# Fitting an antibody to a MoaD/ThiS surface

How does a binder cover greasy side chains when charged groups and polar backbone lie among them? Nonpolar surface gains from burial, but polar groups stripped of water need new partners. This site on a bacterial MoaD/ThiS family protein poses both demands to an antibody Fv. All structures and binding effects described here are computed, and none has been measured.

Target sequence: MKITIEFTGITKSITQAGAIEFNVPQHFTYRDLVKMLAVKYPSMLGLIIDPDGETFMSSNMFVINGNLEFPAMILDQSPADGEFISLMSVITGG

Starting antibody: VH: EVQLVESGGGLVQPGRSLRLSCTASGFTLSDYTMDWVRQAPGKGLEWVAEIFAFKYFVHTEYAESVKGRFTISRDDSKSIVYLQMNSLRTEDTALYYCTRIDLNLDKGNGSKYWDVWGKGTTVTVSS VL: DIQMTQSPSSVSASVGDRVTITCRASQSISSFLNWYQQKPGKAPKLLIYKASSLESGVPSRFSGSGSGTDFTLTISSLQPEDFASYFCQQYFIYPYTFGGGTKVEME

Structure prediction before any mutation:
Amino acid sequence: MKITIEFTGITKSITQAGAIEFNVPQHFTYRDLVKMLAVKYPSMLGLIIDPDGETFMSSNMFVINGNLEFPAMILDQSPADGEFISLMSVITGG
Amino acid sequence: EVQLVESGGGLVQPGRSLRLSCTASGFTLSDYTMDWVRQAPGKGLEWVAEIFAFKYFVHTEYAESVKGRFTISRDDSKSIVYLQMNSLRTEDTALYYCTRIDLNLDKGNGSKYWDVWGKGTTVTVSS
Amino acid sequence: DIQMTQSPSSVSASVGDRVTITCRASQSISSFLNWYQQKPGKAPKLLIYKASSLESGVPSRFSGSGSGTDFTLTISSLQPEDFASYFCQQYFIYPYTFGGGTKVEME
Repeated sequence: MKITIEFTGITKSITQAGAIEFNVPQHFTYRDLVKMLAVKYPSMLGLIIDPDGETFMSSNMFVINGNLEFPAMILDQSPADGEFISLMSVITGG
Repeated sequence: EVQLVESGGGLVQPGRSLRLSCTASGFTLSDYTMDWVRQAPGKGLEWVAEIFAFKYFVHTEYAESVKGRFTISRDDSKSIVYLQMNSLRTEDTALYYCTRIDLNLDKGNGSKYWDVWGKGTTVTVSS
Repeated sequence: DIQMTQSPSSVSASVGDRVTITCRASQSISSFLNWYQQKPGKAPKLLIYKASSLESGVPSRFSGSGSGTDFTLTISSLQPEDFASYFCQQYFIYPYTFGGGTKVEME
């Protein structure tokens, strides 16, 4: 199935991309998405993704079809084919 | 023993093509991200291309200087990574290394590094 | 792209000397920097990852420090096998880029 990830703020700087399409297997979950991003973009660890690579840090959200979603509530769900997912990241300074 | 062995380099005229191969042994190629990195004579290292794999999904990235001309691919059954180089230019002259990326979360803190390198294969683009 | 500037480009030193190599990033890369050693005709070898962490099997005479834009590799007492070229490499922002290298050679 095809999903599109839109990168904003610091995640856009890290990836040097506005959006990337991924062809992922059936049953690919939002948890798999977080792990994939941690593997592909290790500088997200400790900034956007928890240092263990398993979840987003709690101040970060998905925007899915215009709806804000807390990652912890949806991690074991799968995106739909063709889904467009924006990463919203909030980095508080010191 | 983990090893990477590059081949397919040579002397070619500008505008021509070459295909580099990187034979991997001692590890399962499909579990790792693989890069090509080059070093022009007397110059520093320059990243060229990357093939990323995760759960049977594959994604590729290219340096701006080679985008549209070079294609990275892999054959996991043969444990080979390829770099197809089209429309070669004199500035592509370099020693080309195949590299393995270690992303080890057990080392913590998002470490990513090129832990295994081949000895390289030389590409010379000259009239 | 992030430019990585190494200095010096070369250094002449003797066994037992303390050698310091610096790497400066054109913008902050936090601590996402690696150091490599490369001997003539050989592949690069990882020494230091994440700015200051020593790779397994690397002698403790090697150390790394710094964060942000300024980074240092130190060899506390140079050994004969340490005559080589050394490269820094950032992995904070694509494309990941390398420094130009520092050649450590026998005086």

H: and L: mark the antibody's heavy and light chains, and residues without a prefix belong to the target. Numbering runs sequentially along each chain. Each variant is compared with the working design, the best so far.

## CDR-H2 and CDR-L3

What does H:F57P do in CDR-H2? It reduces predicted binding. H:Phe57 rests against Asn23, Val24 and Met36, while the proline variant cannot be placed reliably on the target. Proline both removes the aromatic ring and restricts the backbone, and either could matter.

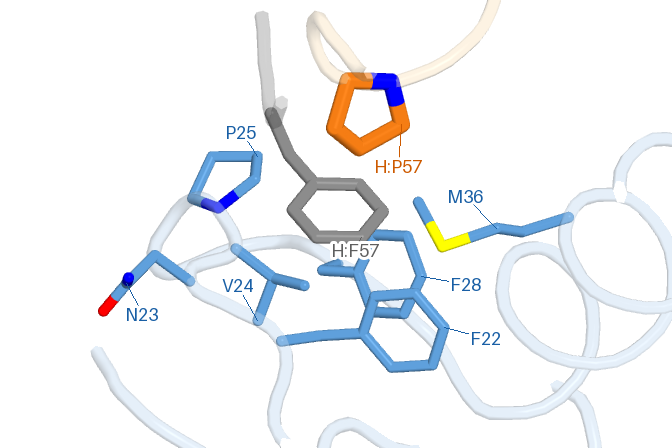
H:F57P near Asn23, Val24 and Met36, with the old side chain gray, the new one orange and target residues blue. Each close-up shows one of several predicted models, with close polar atoms joined by dashes; the text counts only contacts that most of the models share.

How does H:F54R fare in the same loop? Predicted binding is about unchanged, and the mutation is not kept. H:Phe54 lies across Phe28, Asp32, Lys35, Met36 and Val39, whereas arginine finds no lasting partner. The H:Lys55 salt bridge to Asp32 and the H:Phe52 contact with Met36 also go, while H:Tyr56 reaches Val39. The contacts do not readily explain why such losses cost so little.

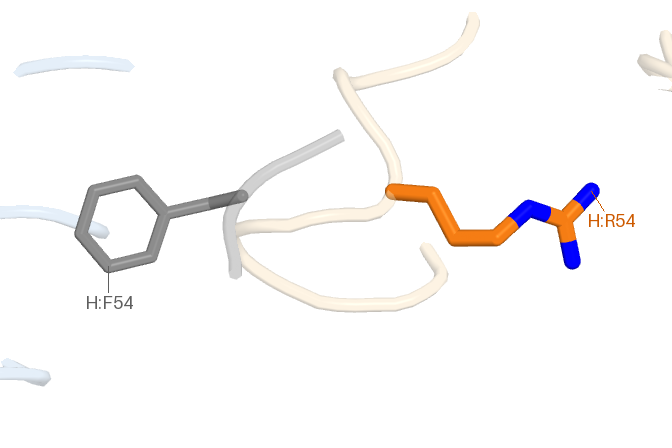
H:F54R, with the old binder laid onto the new pose and no target residue near enough to draw.

What follows from reversing a charge with H:K55D? The calculation disfavors it. H:Lys55 forms a salt bridge with Asp32, so aspartate would bring one negative charge toward another. Repulsion is a reasonable inference, although the variant yields no dependable structure in which to check it.

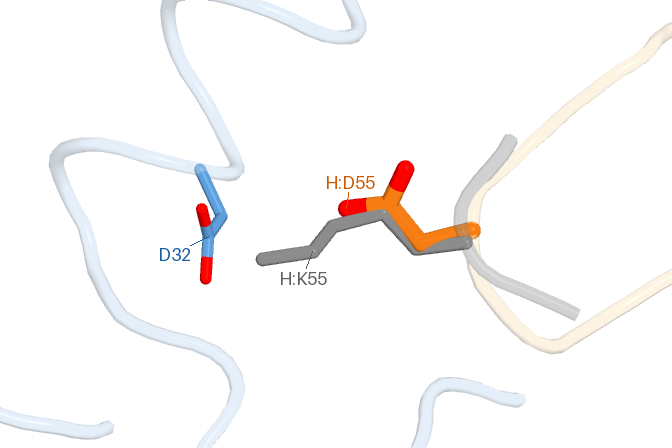
H:K55D beside Asp32, with the variant laid onto the earlier design's pose.

Over in CDR-L3, what about L:Y91R? Predicted binding falls. L:Tyr91 sits against Pro42, a common pairing of an aromatic residue with proline's nonpolar ring. The arginine variant's placement is uncertain, but a flexible, charged side chain may be a poor cover for that ring.

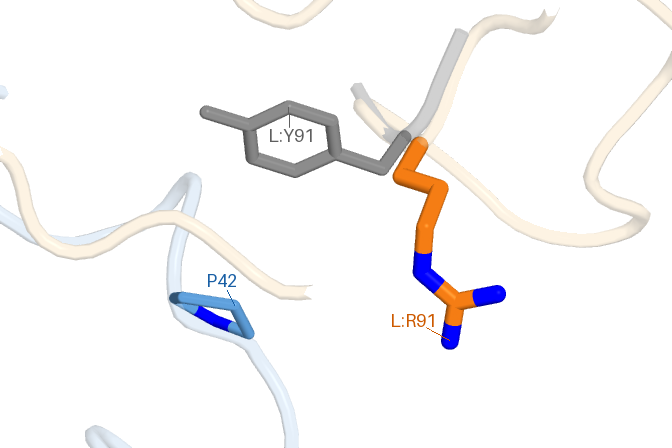
L:Y91R beside the target's Pro42.

And arginine back in CDR-H2, as H:F57R? This variant is disfavored too, with no trustworthy model of the complex. Arginine lacks proline's backbone restriction, so the two results together suggest that the surface around Val24 and Met36 prefers a nonpolar partner that leaves the loop's shape alone.

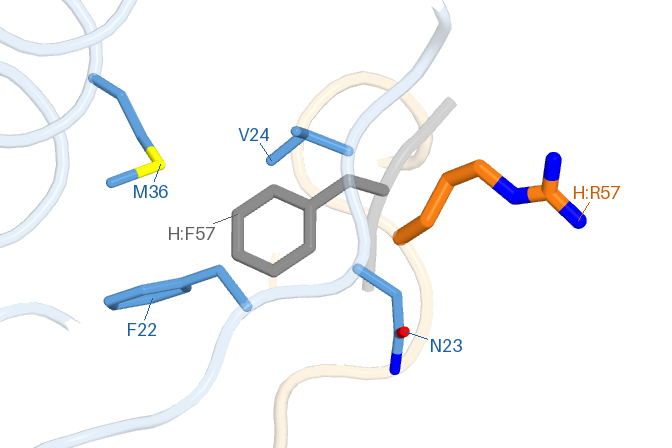
H:F57R near Phe22, Asn23, Val24 and Met36, with the variant laid onto the earlier design's pose.

What happens when L:F92L exchanges one hydrophobic residue for another? Predicted binding is reduced. L:Phe92 leans on Ser43 and makes a backbone hydrogen bond to it. Leucine could in principle keep that bond, so the ring's shape may matter, but the variant's pose is too uncertain to tell.

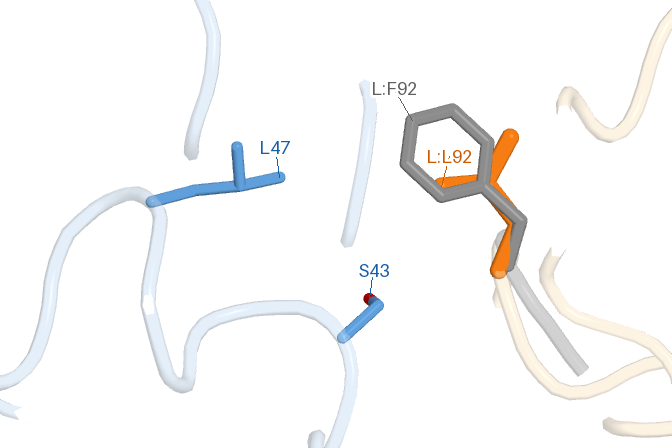
L:F92L with the target's Ser43 and Leu47.

Suppose H:F54A trims a ring to a methyl group? The calculation shows no clear preference, and phenylalanine stays. Alanine makes no persistent contact and the H:Lys55 salt bridge disappears, while H:Tyr56 meets Val39 and L:Tyr94 meets Lys40. Both replacements at this position bring in H:Tyr56, which may compensate. A residue can touch a broad area and still be replaceable.

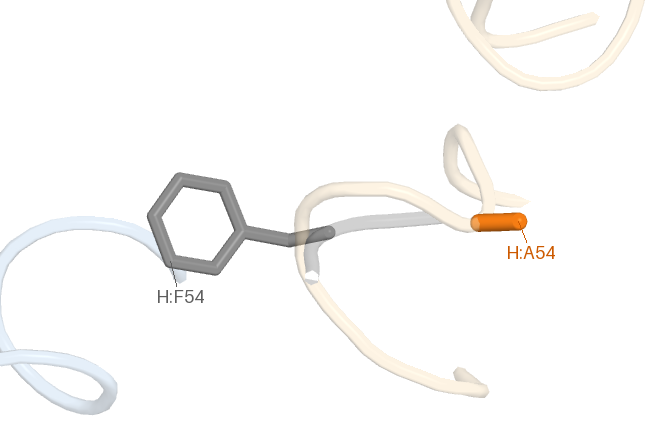
H:F54A, with the old binder laid onto the new pose and no target residue within drawing range.

How does a branched side chain compare in L:Y91I? Predicted binding holds about level, so tyrosine is retained. Isoleucine preserves the contact with Pro42, and L:Tyr96 now touches that proline and hydrogen-bonds to the Lys40 backbone. Set beside the arginine result, this suggests that the position needs nonpolar surface, aromatic or otherwise.

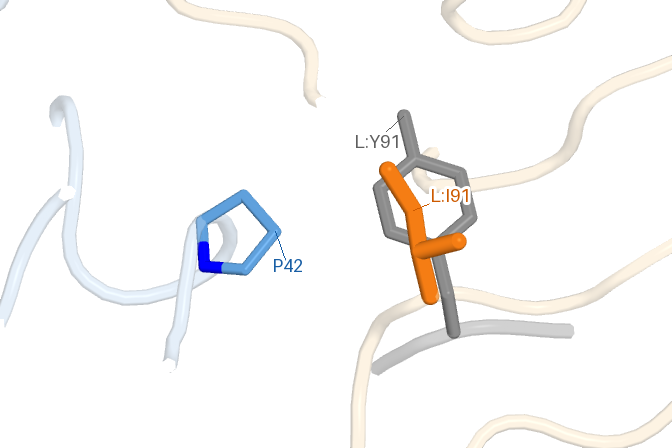
L:Y91I next to Pro42.

What of methionine in H:F52M? It is disfavored by the calculation. H:Phe52 spans Met36, Val39 and Lys40 along a target helix. A rigid, flat ring may cover that stretch better than a flexible chain, though no reliable arrangement emerges for the variant.

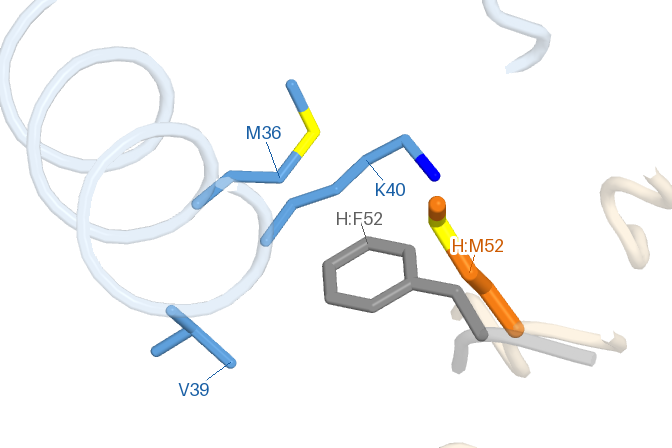
H:F52M against Met36, Val39 and Lys40, with the variant laid onto the earlier design's pose.

Where does the polar exchange H:H59Q lead? Predicted binding is essentially unchanged, leaving the starting antibody as the working design. H:His59 rests on Lys40, while glutamine only grazes Ile20, Phe22 and Lys40. A new hydrogen bond from L:Tyr96 to the Lys40 backbone may offset the looser fit.

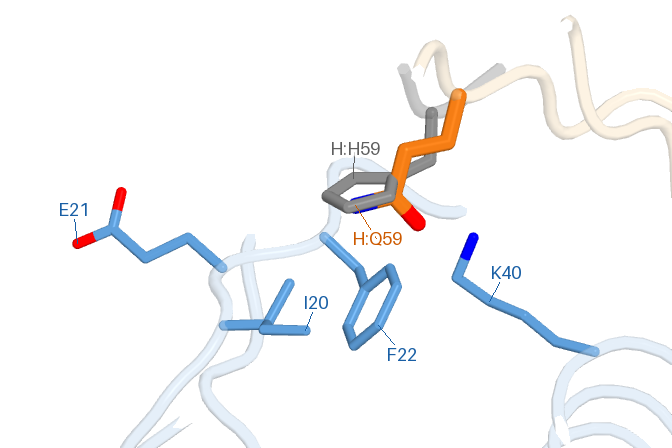
H:H59Q among Ile20, Glu21, Phe22 and Lys40.

## CDR-H3 and CDR-L1 around Leu45

What does adding a side chain through H:G110L do? Predicted binding is improved, and this variant becomes the working design. Glycine only brushes Pro42 and Leu45, whereas leucine settles against both, and L:Phe32 also gains contact with Pro42. The likely benefit is burial of a nonpolar patch that glycine is too small to cover.

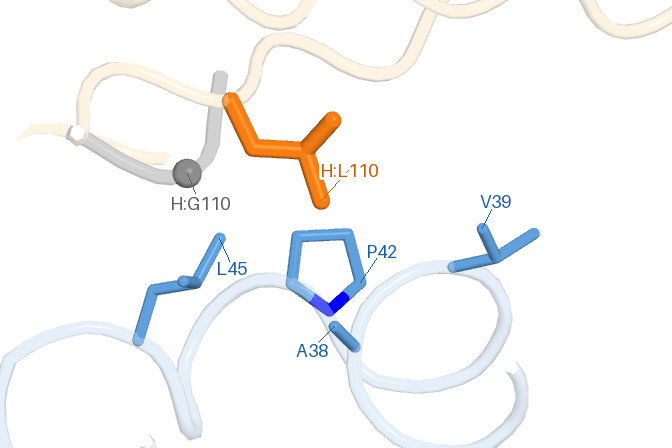
H:G110L with Ala38, Val39, Pro42 and Leu45.

How about L:S30R in CDR-L1? The calculation favors it, and it is carried forward. Serine has no steady partner, but the longer arginine hydrogen-bonds to the Leu45 backbone. Backbone carbonyls suit arginine's donor groups, so no acidic side chain is needed.

Other contacts shift as well. L:Tyr94 gains a hydrogen bond to Lys40, and H:Tyr56 meets Pro25. H:Phe54 leaves Phe28 and Asp32, while H:Lys55 loses its salt bridge and lies near the similarly charged Lys35. The gain probably reflects the balance of these changes.

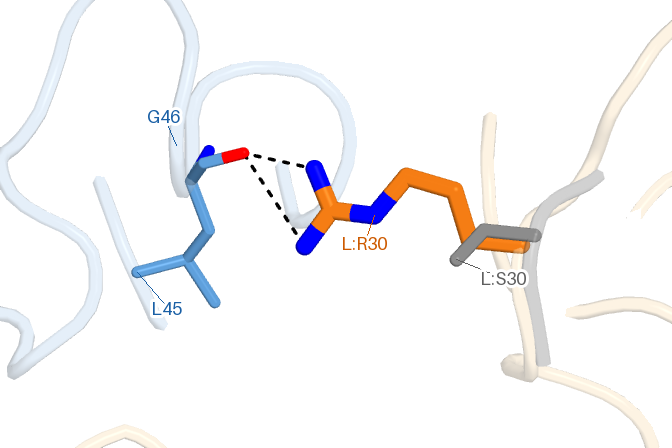
L:S30R near Leu45 and Gly46, with the old binder laid onto the new pose.

## The target's strand and the Lys40 region

What comes of a smaller hydrophobic residue in H:F57V? Predicted binding improves, and valine joins the working design. By this stage H:Phe57 contacts Phe22, Val24, Phe28, Leu33 and Met36, and valine keeps all but Leu33. H:Phe54 returns to Phe28, and H:Lys55 leaves Lys35 to pair with Asp32 again. Valine may let the loop seat better while supplying nonpolar surface without arginine's charge or proline's constraint.

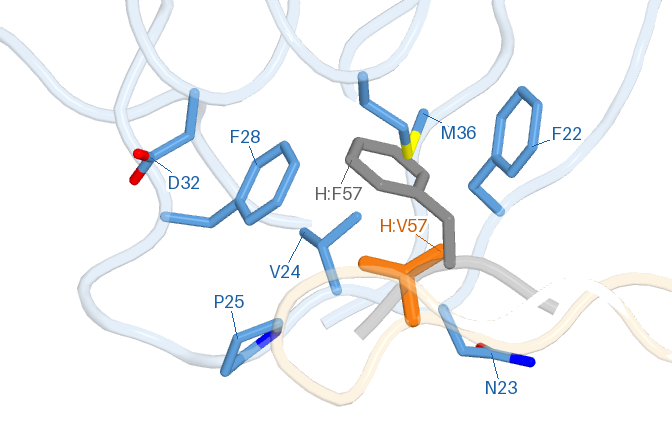
H:F57V amid Phe22, Val24, Phe28, Asp32 and Met36.

What is the effect of removing a hydroxyl with L:Y94F? The variant is disfavored by the calculation. L:Tyr94 hydrogen-bonds to Lys40 and lies against both Lys40 and Tyr41, whereas phenylalanine merely skims Gln16. H:His59 also loses Lys40, and H:Leu105 and H:Leu110 lose Val39. The hydroxyl appears to position the ring and perhaps the surrounding interface.

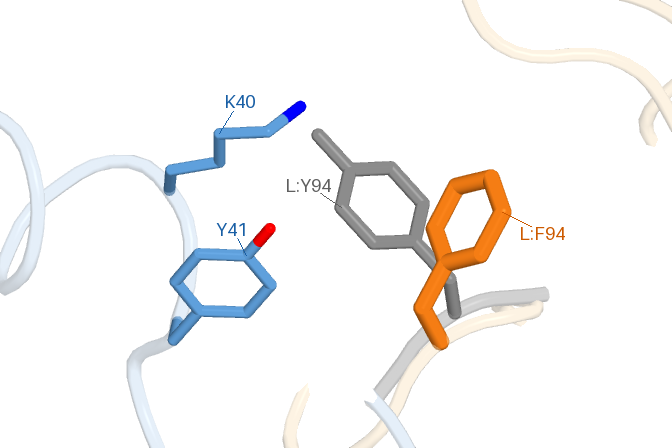
L:Y94F beside Lys40 and Tyr41.

And a larger ring, through H:H59Y? Predicted binding stays much the same, so histidine remains. In the working design it touches Ile20, Phe22 and Lys40, and tyrosine keeps only the strand residues Ile20 and Phe22. Together with the earlier glutamine variant, this points to a tolerant position.

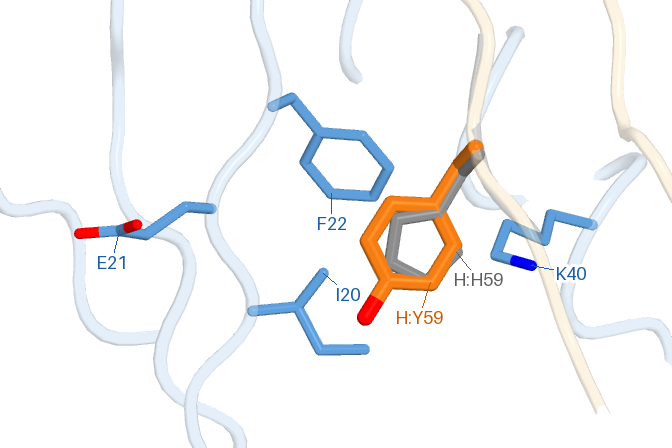
H:H59Y with Ile20, Glu21, Phe22 and Lys40.

## The light chain along Pro42 to Leu47

How does L:R30I, a swap of charge for hydrocarbon, turn out? Predicted binding is greatly reduced. In the working design, L:Arg30 hydrogen-bonds to the backbone of Pro42, Ser43 and Leu45. Isoleucine's side chain cannot do this and rests on Leu47 instead. H:Leu110 loses Val39 and Pro42, and H:His59 loses Lys40. New contacts at Ser43 and Asp32 do not make up the difference. Since serine also does less well, the position seems to need both reach and hydrogen-bond donors.

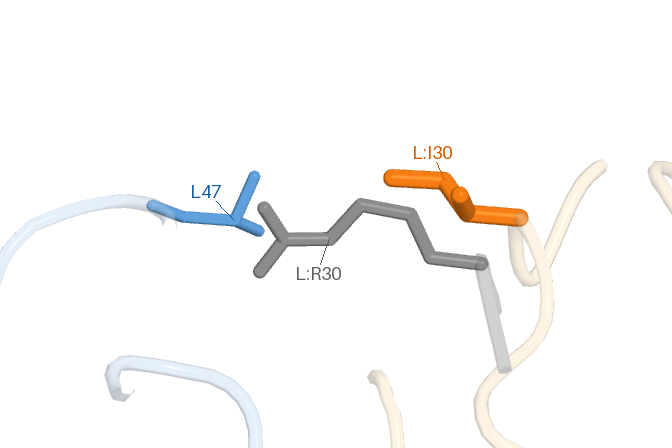
L:R30I near Leu47, with the old binder laid onto the new pose.

What if L:F92G removes a side chain altogether? The calculation disfavors the change. Glycine keeps a backbone hydrogen bond to Ser43 but gives up the ring's packing against Pro42 and Ser43. Although H:Glu50 gains a salt bridge to Lys40 and CDR-H2 adds packing on Asp32, H:His59 loses Ile20 and Lys40, and H:Leu110 loses Val39. As with leucine, the result suggests that the ring contributes something the backbone cannot.

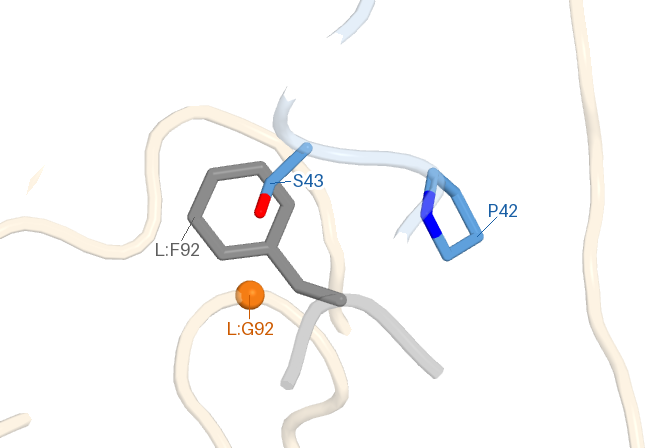
L:F92G beside Pro42 and Ser43.

## The whole interface

The best design carries H:G110L, L:S30R and H:F57V. Its predicted binding is greatly improved over the start, and its interface is modelled with confidence.

Final antibody: VH: EVQLVESGGGLVQPGRSLRLSCTASGFTLSDYTMDWVRQAPGKGLEWVAEIFAFKYVVHTEYAESVKGRFTISRDDSKSIVYLQMNSLRTEDTALYYCTRIDLNLDKGNLSKYWDVWGKGTTVTVSS VL: DIQMTQSPSSVSASVGDRVTITCRASQSIRSFLNWYQQKPGKAPKLLIYKASSLESGVPSRFSGSGSGTDFTLTISSLQPEDFASYFCQQYFIYPYTFGGGTKVEME

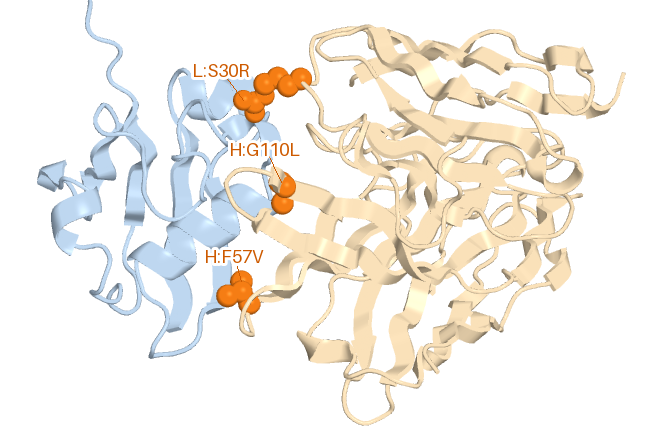
The final complex, with the target pale blue, the binder pale orange and side chains that differ from the start as orange spheres.

What, then, does this target want? The predictions favor nonpolar side chains sized to each patch: aromatic H:Phe52 over Met36, Val39 and Lys40, compact H:Val57 among Phe22, Val24, Phe28 and Met36, and H:Leu110 across Val39, Pro42 and Leu45. Near Pro42 and Ser43 they favor the ring of L:Phe92, with either tyrosine or isoleucine at L:91.

They also favor specific polar partners: L:Arg30 for the backbone of Pro42, Ser43 and Leu45, the L:Tyr94 hydroxyl for Lys40, and lysine over aspartate at H:55, opposite Asp32. H:Glu61 pairs with Lys40 too, though no variant tests it. Positions H:54 and H:59 tolerate the replacements tried.

By these calculations, a designer should avoid arginine at H:57 or L:91, proline at H:57, an acid facing Asp32, and loss of the rings at H:52 and L:92. Purely nonpolar residues are also disfavored where L:Tyr94 and, above all, L:Arg30 supply hydrogen bonds.